Editing a nanobody against an Azospirillum response regulator

The target is a response regulator from Azospirillum.

Target sequence: MQIMIVEDDAVAALSFETILRFHGHEIIGPFSCPSDVFKALQGGIPDLVLMNIDLKGNASGLDCARVLFKRYGIPVVFISGDADKAQLGRDVALGYMPKPMSENTMLSGMHAIEELMQGRTPKHIPAGLEVFQHP

Starting nanobody, numbered sequentially like the target: EVQLVESGGGLVQAGGSLRLSCVASGIDLSKHKLAWYRQPPGNERDWVATINPRGELYADSVKGRFTVSRDNAKNTLYLQMNSLEPEDTATYYCWDFKHRIWGQGTLVTVSS

Folding the sequences together gives this model.
Amino acid sequence: MQIMIVEDDAVAALSFETILRFHGHEIIGPFSCPSDVFKALQGGIPDLVLMNIDLKGNASGLDCARVLFKRYGIPVVFISGDADKAQLGRDVALGYMPKPMSENTMLSGMHAIEELMQGRTPKHIPAGLEVFQHP
Amino acid sequence: EVQLVESGGGLVQAGGSLRLSCVASGIDLSKHKLAWYRQPPGNERDWVATINPRGELYADSVKGRFTVSRDNAKNTLYLQMNSLEPEDTATYYCWDFKHRIWGQGTLVTVSS
Repeated sequence: MQIMIVEDDAVAALSFETILRFHGHEIIGPFSCPSDVFKALQGGIPDLVLMNIDLKGNASGLDCARVLFKRYGIPVVFISGDADKAQLGRDVALGYMPKPMSENTMLSGMHAIEELMQGRTPKHIPAGLEVFQHP
Repeated sequence: EVQLVESGGGLVQAGGSLRLSCVASGIDLSKHKLAWYRQPPGNERDWVATINPRGELYADSVKGRFTVSRDNAKNTLYLQMNSLEPEDTATYYCWDFKHRIWGQGTLVTVSS
């Protein structure tokens, strides 16, 4: 898949990018602000966005996710240390993954997300992944 | 050479209908995730509809008026547009998620 990463913590962003590239995904970004996200969309539409809910500045990951889904038709999965904030986006996101998370949790979570995006019920949902949009 | 070519745009009065086509060459679309996007004059490109092997999704602004479909025998993606409104005026593009390519676009103008 081609995955866009929106994360303003450079260490976390590098970790996500490294793991996902090693496992055969293409990465757009990482980006730290929504304006760069929307500029990048002029070049093509990613399959998925991994979105940190709490972006610095005046930006909101929830507001960005709403635009990405409603205006661009792009699936969004939140990454957050705040599960209560993630719940606020249940109407627009596929689900939520915890922060921090292990490499195994990320890979298992991405497999489940790929199944959901193809309209299938995942056989395994790892601990910490919460699915909002069931097929 | 992989190409997507849109056609079927034109001038139509409000309340009218058009059918857009996106014909592929050099690739088989039958298993691909495909989408229609549109760019209104002076604005950014907006999502219209997505089709994948299991179903279709639509933007809220077009639900009930537009239908996306494909014809595997003709290797063609379609967009049936009914009950057209002036705000549907845009250049319409098809997008193939697998090859990550846009078509050249076809202009739809809806007059009041």

All structures and effects on binding described here are computed estimates, and none has been tested by experiment.

The first mutant is R54Y/W95F/R100K, predicted to be a worse binder than the starting design. In CDR2, Y54 keeps the arginine's contact with target Q118, adds G119, and removes a positive charge from beside target R120. In CDR3, the smaller F95 still lies against target I45 but no longer reaches G44. K100 keeps a hydrogen bond to the I45 backbone and trades target Q2 for a salt bridge with D47. The CDR3 losses may outweigh the gains, and the starting design remains the incumbent.

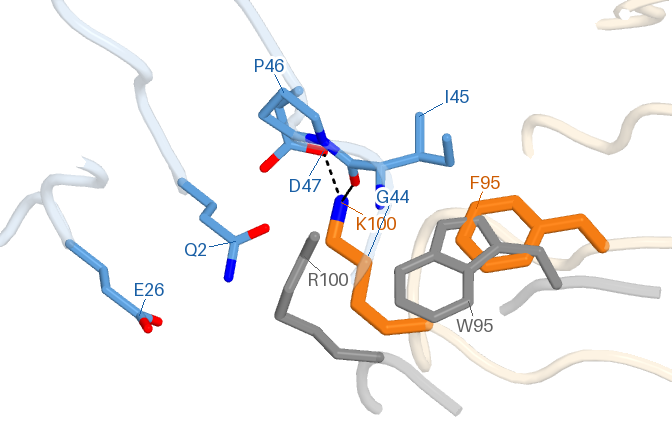
R100K and W95F near target Q2, G44, I45 and D47, with old side chains in gray, new ones in orange and target residues in blue. Throughout, dashed lines are the polar contacts of just the one model drawn; the text follows the consensus of the predictions, so the two can differ.

The R54M/F97L/R100N mutant is expected to bind much less strongly. It cannot be placed reliably on the target, so only the original contacts are available to reason from. Leucine offers target I45 less surface than the ring of F97, and asparagine may be too short to bridge target Q2 and I45 as R100 does. The part played by M54 is unknown.

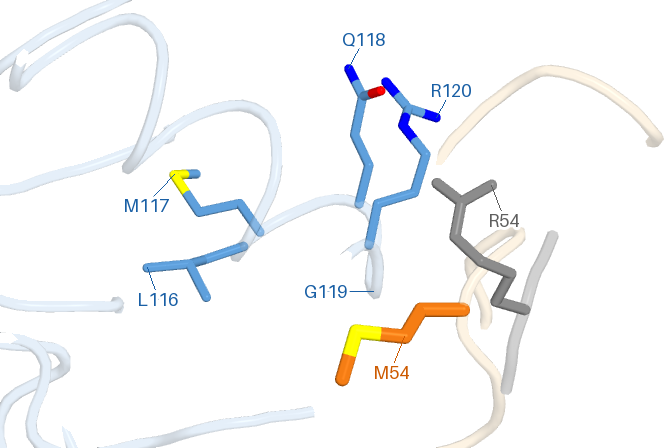
R54M, overlaid on the incumbent's pose, near target Q118, G119 and R120.

Mutant R54H/W95G/R100Y behaves in the model as a severely compromised binder, again without a dependable binding orientation. Glycine removes the whole ring that covered target G44 and I45, while tyrosine replaces a flexible, charged hydrogen-bond donor with a stiff aromatic group. Either could be costly, and neither can be separated from R54H.

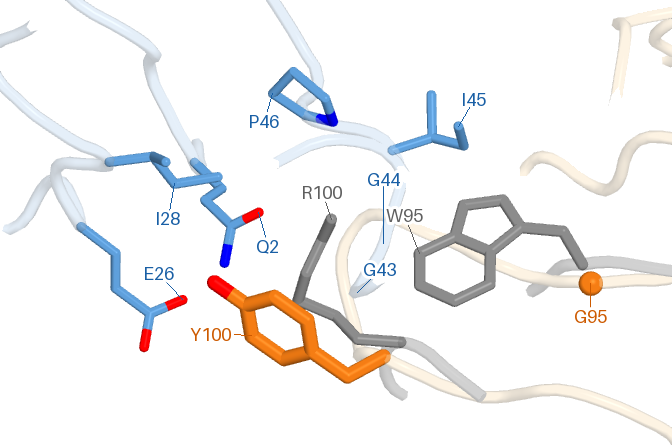
R100Y and W95G, overlaid on the incumbent's pose, near target Q2, G44 and I45.

Next is L57R, predicted to be a better binder. The CDR2 leucine had no lasting contact with the target, whereas arginine hydrogen-bonds to the backbone of target G73. Binder F97 also picks up target P46. An exposed backbone carbonyl is a natural partner for a long hydrogen-bond donor, which likely explains the gain. This mutant becomes the incumbent.

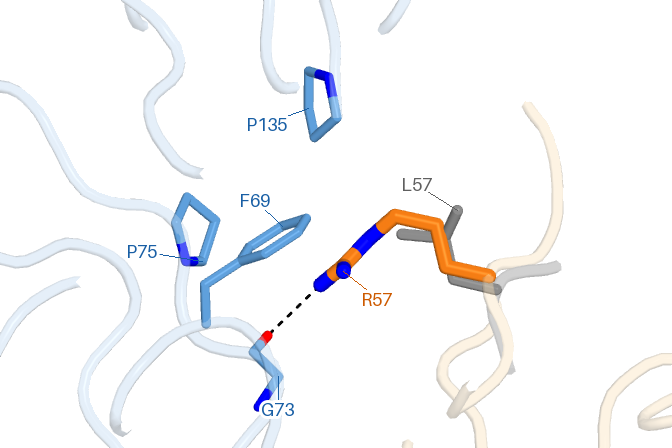
L57R near target F69, G73 and P75.

The W95L/F97A mutant is predicted to bind far less strongly than the new incumbent, and its position on the target is uncertain. The two CDR3 rings together covered the target loop from G44 to D47, both touching I45. Shrinking them at once plausibly leaves too little nonpolar surface to bury that isoleucine.

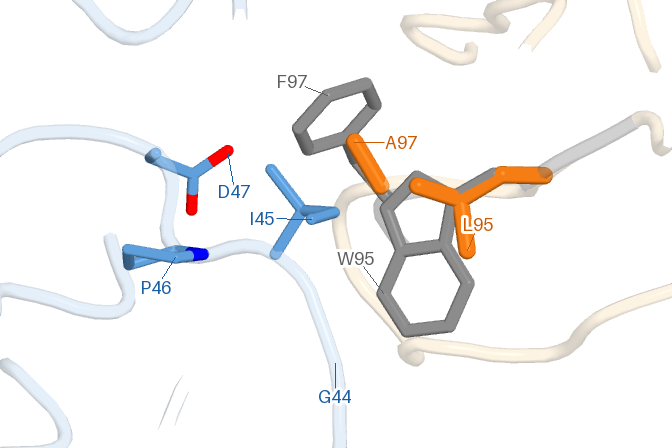
F97A and W95L, overlaid on the incumbent's pose, near target G44, I45, P46 and D47.

Mutant K33Q/R57V/R100S is modeled as a badly compromised binder, with no trustworthy complex to inspect. Three positive charges disappear. Valine cannot make the side-chain hydrogen bond to target G73, and serine is likely too short to span target Q2 and I45. In CDR1, K33 only grazed target D47, P75 and M117, and the cost of replacing it is hidden among the other edits.

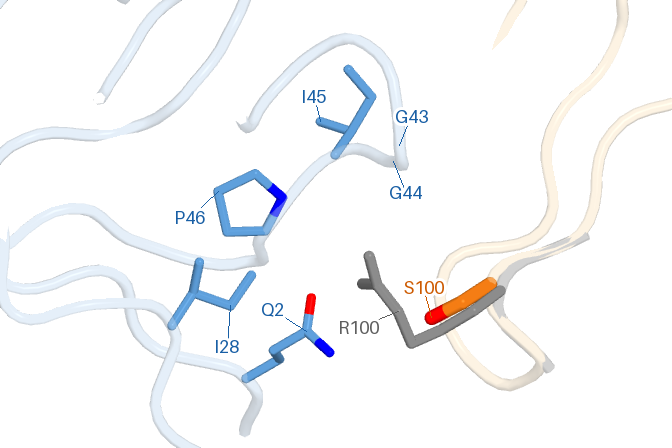
R100S, overlaid on the incumbent's pose, near target Q2, G44 and I45.

R57K/F97L/R100L gives what is computed to be a much worse binder. The model settles on no clear arrangement. Lysine preserves the charge at 57 but has less reach and fewer hydrogen-bond donors than arginine. The leucines remove a ring from target I45, P46 and D47 and a polar group from target Q2, so the result is no clean test of lysine.

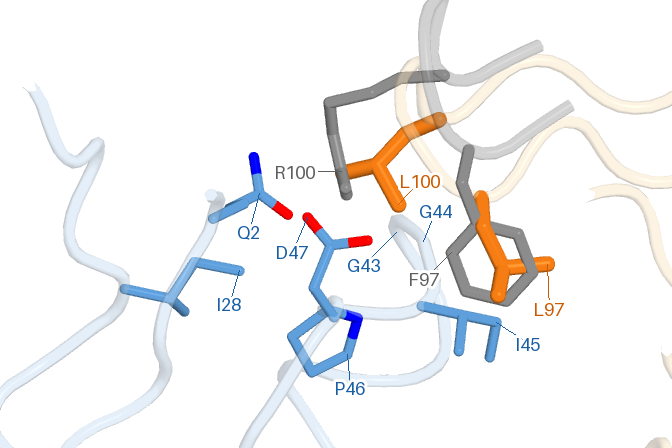
R100L and F97L, overlaid on the incumbent's pose, near target Q2, I45, P46 and D47.

The K33V mutant is predicted to bind less strongly. Valine loses the lysine's glancing contacts with target D47, P75 and M117, and elsewhere the salt bridge between binder D60 and target K70 disappears. A long, positive side chain near the acidic D47 may contribute more than its light contact suggests. L57R remains the incumbent.

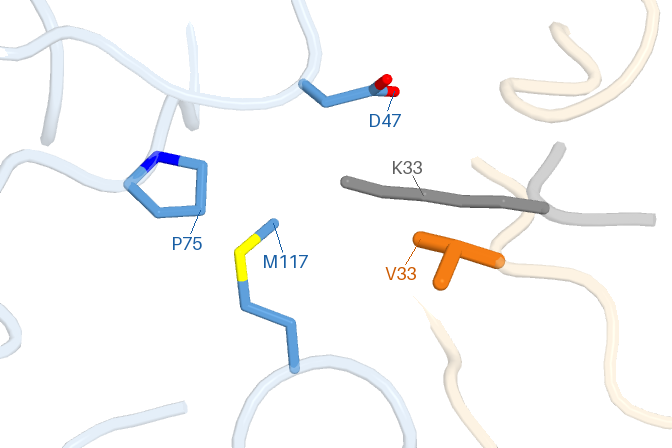
K33V near target D47, P75 and M117.

Mutant F97V/R100M behaves computationally as a greatly weakened binder and finds no reliable seat on the target. Methionine has much of arginine's length but cannot donate its hydrogen bonds to target Q2 and the I45 backbone. Valine offers less cover than phenylalanine for target I45 and P46. Either loss, or both, could be responsible.

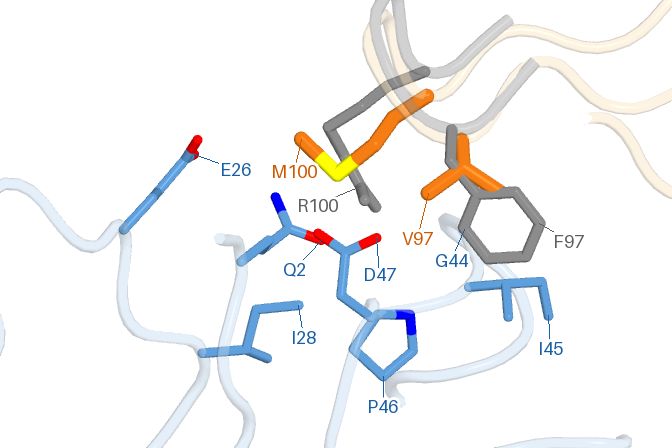
R100M and F97V, overlaid on the incumbent's pose, near target Q2, I45, P46 and D47.

R57S/R100V is likewise expected to be a far worse binder, with its placement unresolved. Here both CDR3 rings are intact, so they are evidently not enough in the model. The short replacements probably forfeit the hydrogen bonds to target G73 on one side of the site and to Q2 and I45 on the other.

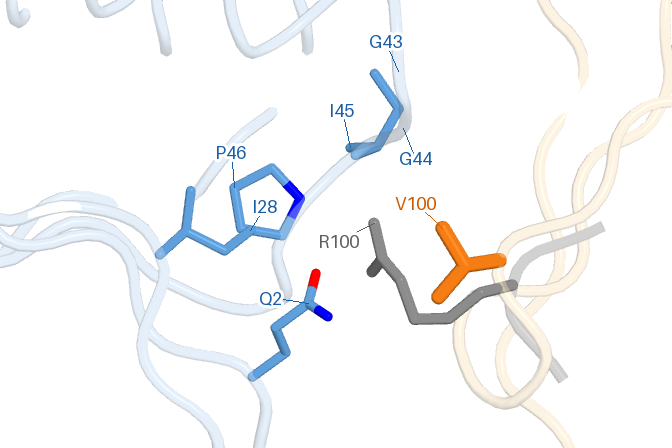
R100V, overlaid on the incumbent's pose, near target Q2, G44 and I45.

The R54N mutant is expected to bind about as strongly as the incumbent. Arginine lay against target Q118 and G119, close to the like charge of R120. Asparagine gives up that packing but hydrogen-bonds to the Q118 backbone, and binder N52 gains a hydrogen bond to the backbone of target M117. The gains and losses may cancel, and removing the charge brings no net benefit here. The edit is not kept.

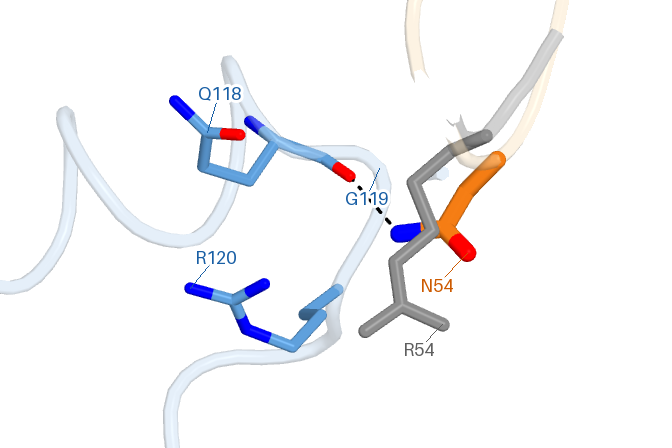
R54N near target Q118, G119 and R120.

Mutant R57M behaves as a compromised binder in the prediction. Like the original leucine, methionine makes no sustained contact with the target, and the hydrogen bond to target G73 is lost. This single edit suggests that arginine's polar tip matters and that a long, flexible chain alone is insufficient.

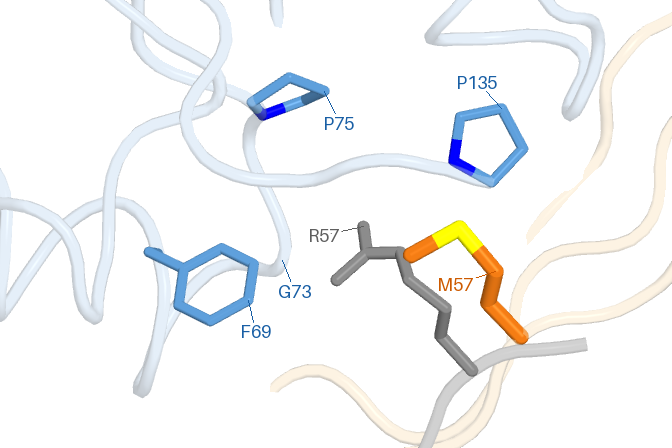
R57M near target F69, G73 and P75.

K33R/R54D yields what is predicted to be a better binder. R33 turns a marginal contact into a salt bridge with target D47. D54 forms a salt bridge with target R120, replacing repulsion with attraction, while resting against G119 and R120 and making a backbone-to-backbone hydrogen bond with Q118. Nearby, binder N52 hydrogen-bonds to the target M117 backbone, binder P53 meets target Q118, and binder R57 settles against target F69. Better charge matching is a likely explanation, although neither edit is tested alone. Both join L57R in the new incumbent.

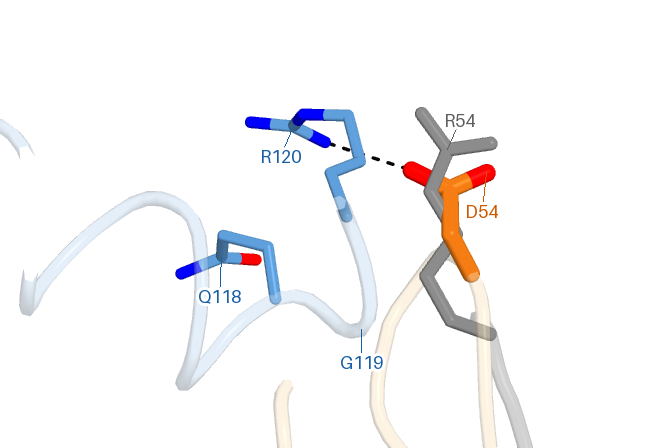
R54D near target Q118, G119 and R120.

The F97Y mutant is predicted to bind about as well as this incumbent. Tyrosine keeps the contacts with target I45 and D47 but loses P46. Elsewhere, binder E44 regains a salt bridge with target R71 seen in the starting design, and binder R57 hydrogen-bonds to the target F69 backbone. The position appears to tolerate a hydroxyl on its ring without profiting from it, and F97 stays.

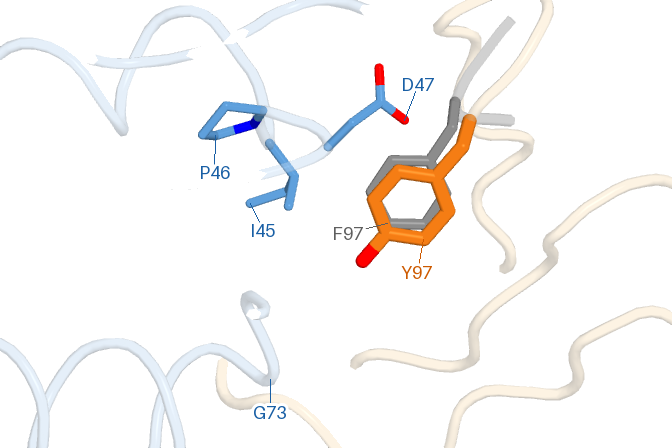
F97Y near target I45, P46 and D47.

Mutant H32N/N52S/G55L behaves as an improved binder in the model. Position 32 in CDR1 has no persistent target contact before or after. S52 does what asparagine did, hydrogen-bonding to the backbone of target M117 and touching Q118. The visible difference is at 55, where glycine only skimmed target Q118 and G119 and leucine lies against G119. Having no side chain, a target glycine leaves room for such an approach. The added packing may help, but the credit cannot be divided, and all three edits enter the incumbent.

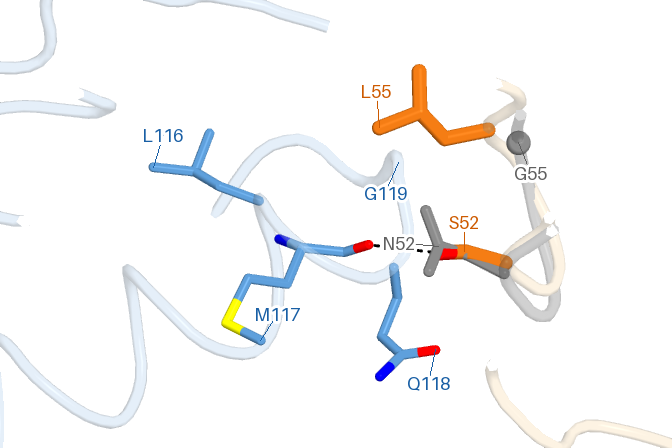
N52S and G55L near target M117, Q118 and G119.

R33Y/R57K/F97Y is predicted to be a much worse binder, and no convincing complex emerges. Tyrosine at 33 cannot form the salt bridge with target D47, and lysine at 57 may not reproduce arginine's fit against target F69 and G73. Since F97Y alone was roughly neutral on an earlier incumbent, suspicion falls on the other two edits. None of the three is kept.

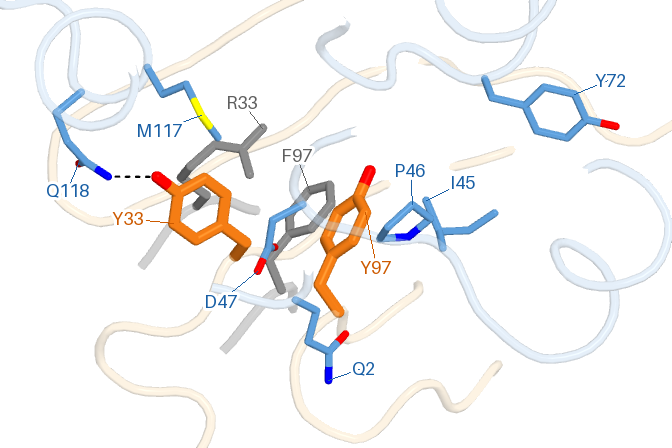
F97Y and R33Y, overlaid on the incumbent's pose, near target I45, D47, M117 and Q118.

The best design overall therefore carries H32N/K33R/N52S/R54D/G55L/L57R. It is predicted to bind far better than the starting nanobody, and its interface is modeled with confidence.

Final sequence: EVQLVESGGGLVQAGGSLRLSCVASGIDLSKNRLAWYRQPPGNERDWVATISPDLERYADSVKGRFTVSRDNAKNTLYLQMNSLEPEDTATYYCWDFKHRIWGQGTLVTVSS

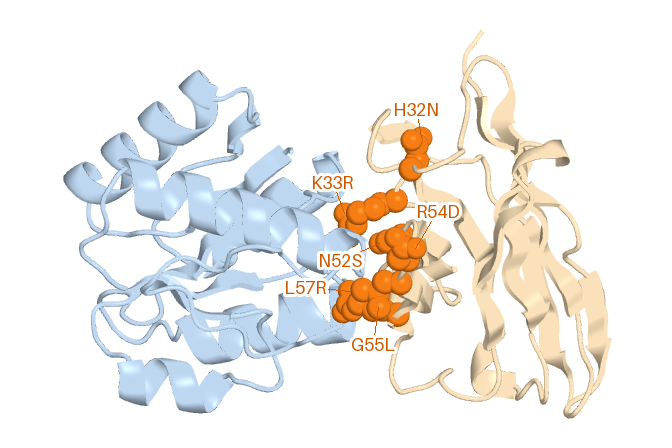
The whole final complex, with the target in pale blue, the binder in pale orange and side chains that differ from the start as orange spheres.

The predictions favor a binder that surrounds target I45 with aromatic side chains: W95 and F97 from CDR3, with Y37 and W102 from the framework. Tyrosine also serves at 97. Beside them, R100 hydrogen-bonds to target Q2 and the I45 backbone. Every mutant that replaced W95 or R100, or made 97 nonaromatic, is predicted to be worse, though each carried other edits too. The unedited framework also holds the target stretch from K70 to G73, with binder D60 pairing with K70, binder E44 and D46 with R71, and binder Y37 and W47 lying against Y72.

Around that core, the predictions favor matched charges and hydrogen bonds to exposed backbone. Arginine at 57 reaches target G73, the best-isolated gain, and arginine at 33 pairs with target D47. Along target M117 to R120, the favored combination is a small polar residue at 52, aspartate at 54 facing R120, and leucine at 55 against G119. The predictions disfavor nonpolar replacements at 33 and 57, and combinations that shrink the CDR3 rings or give up R100.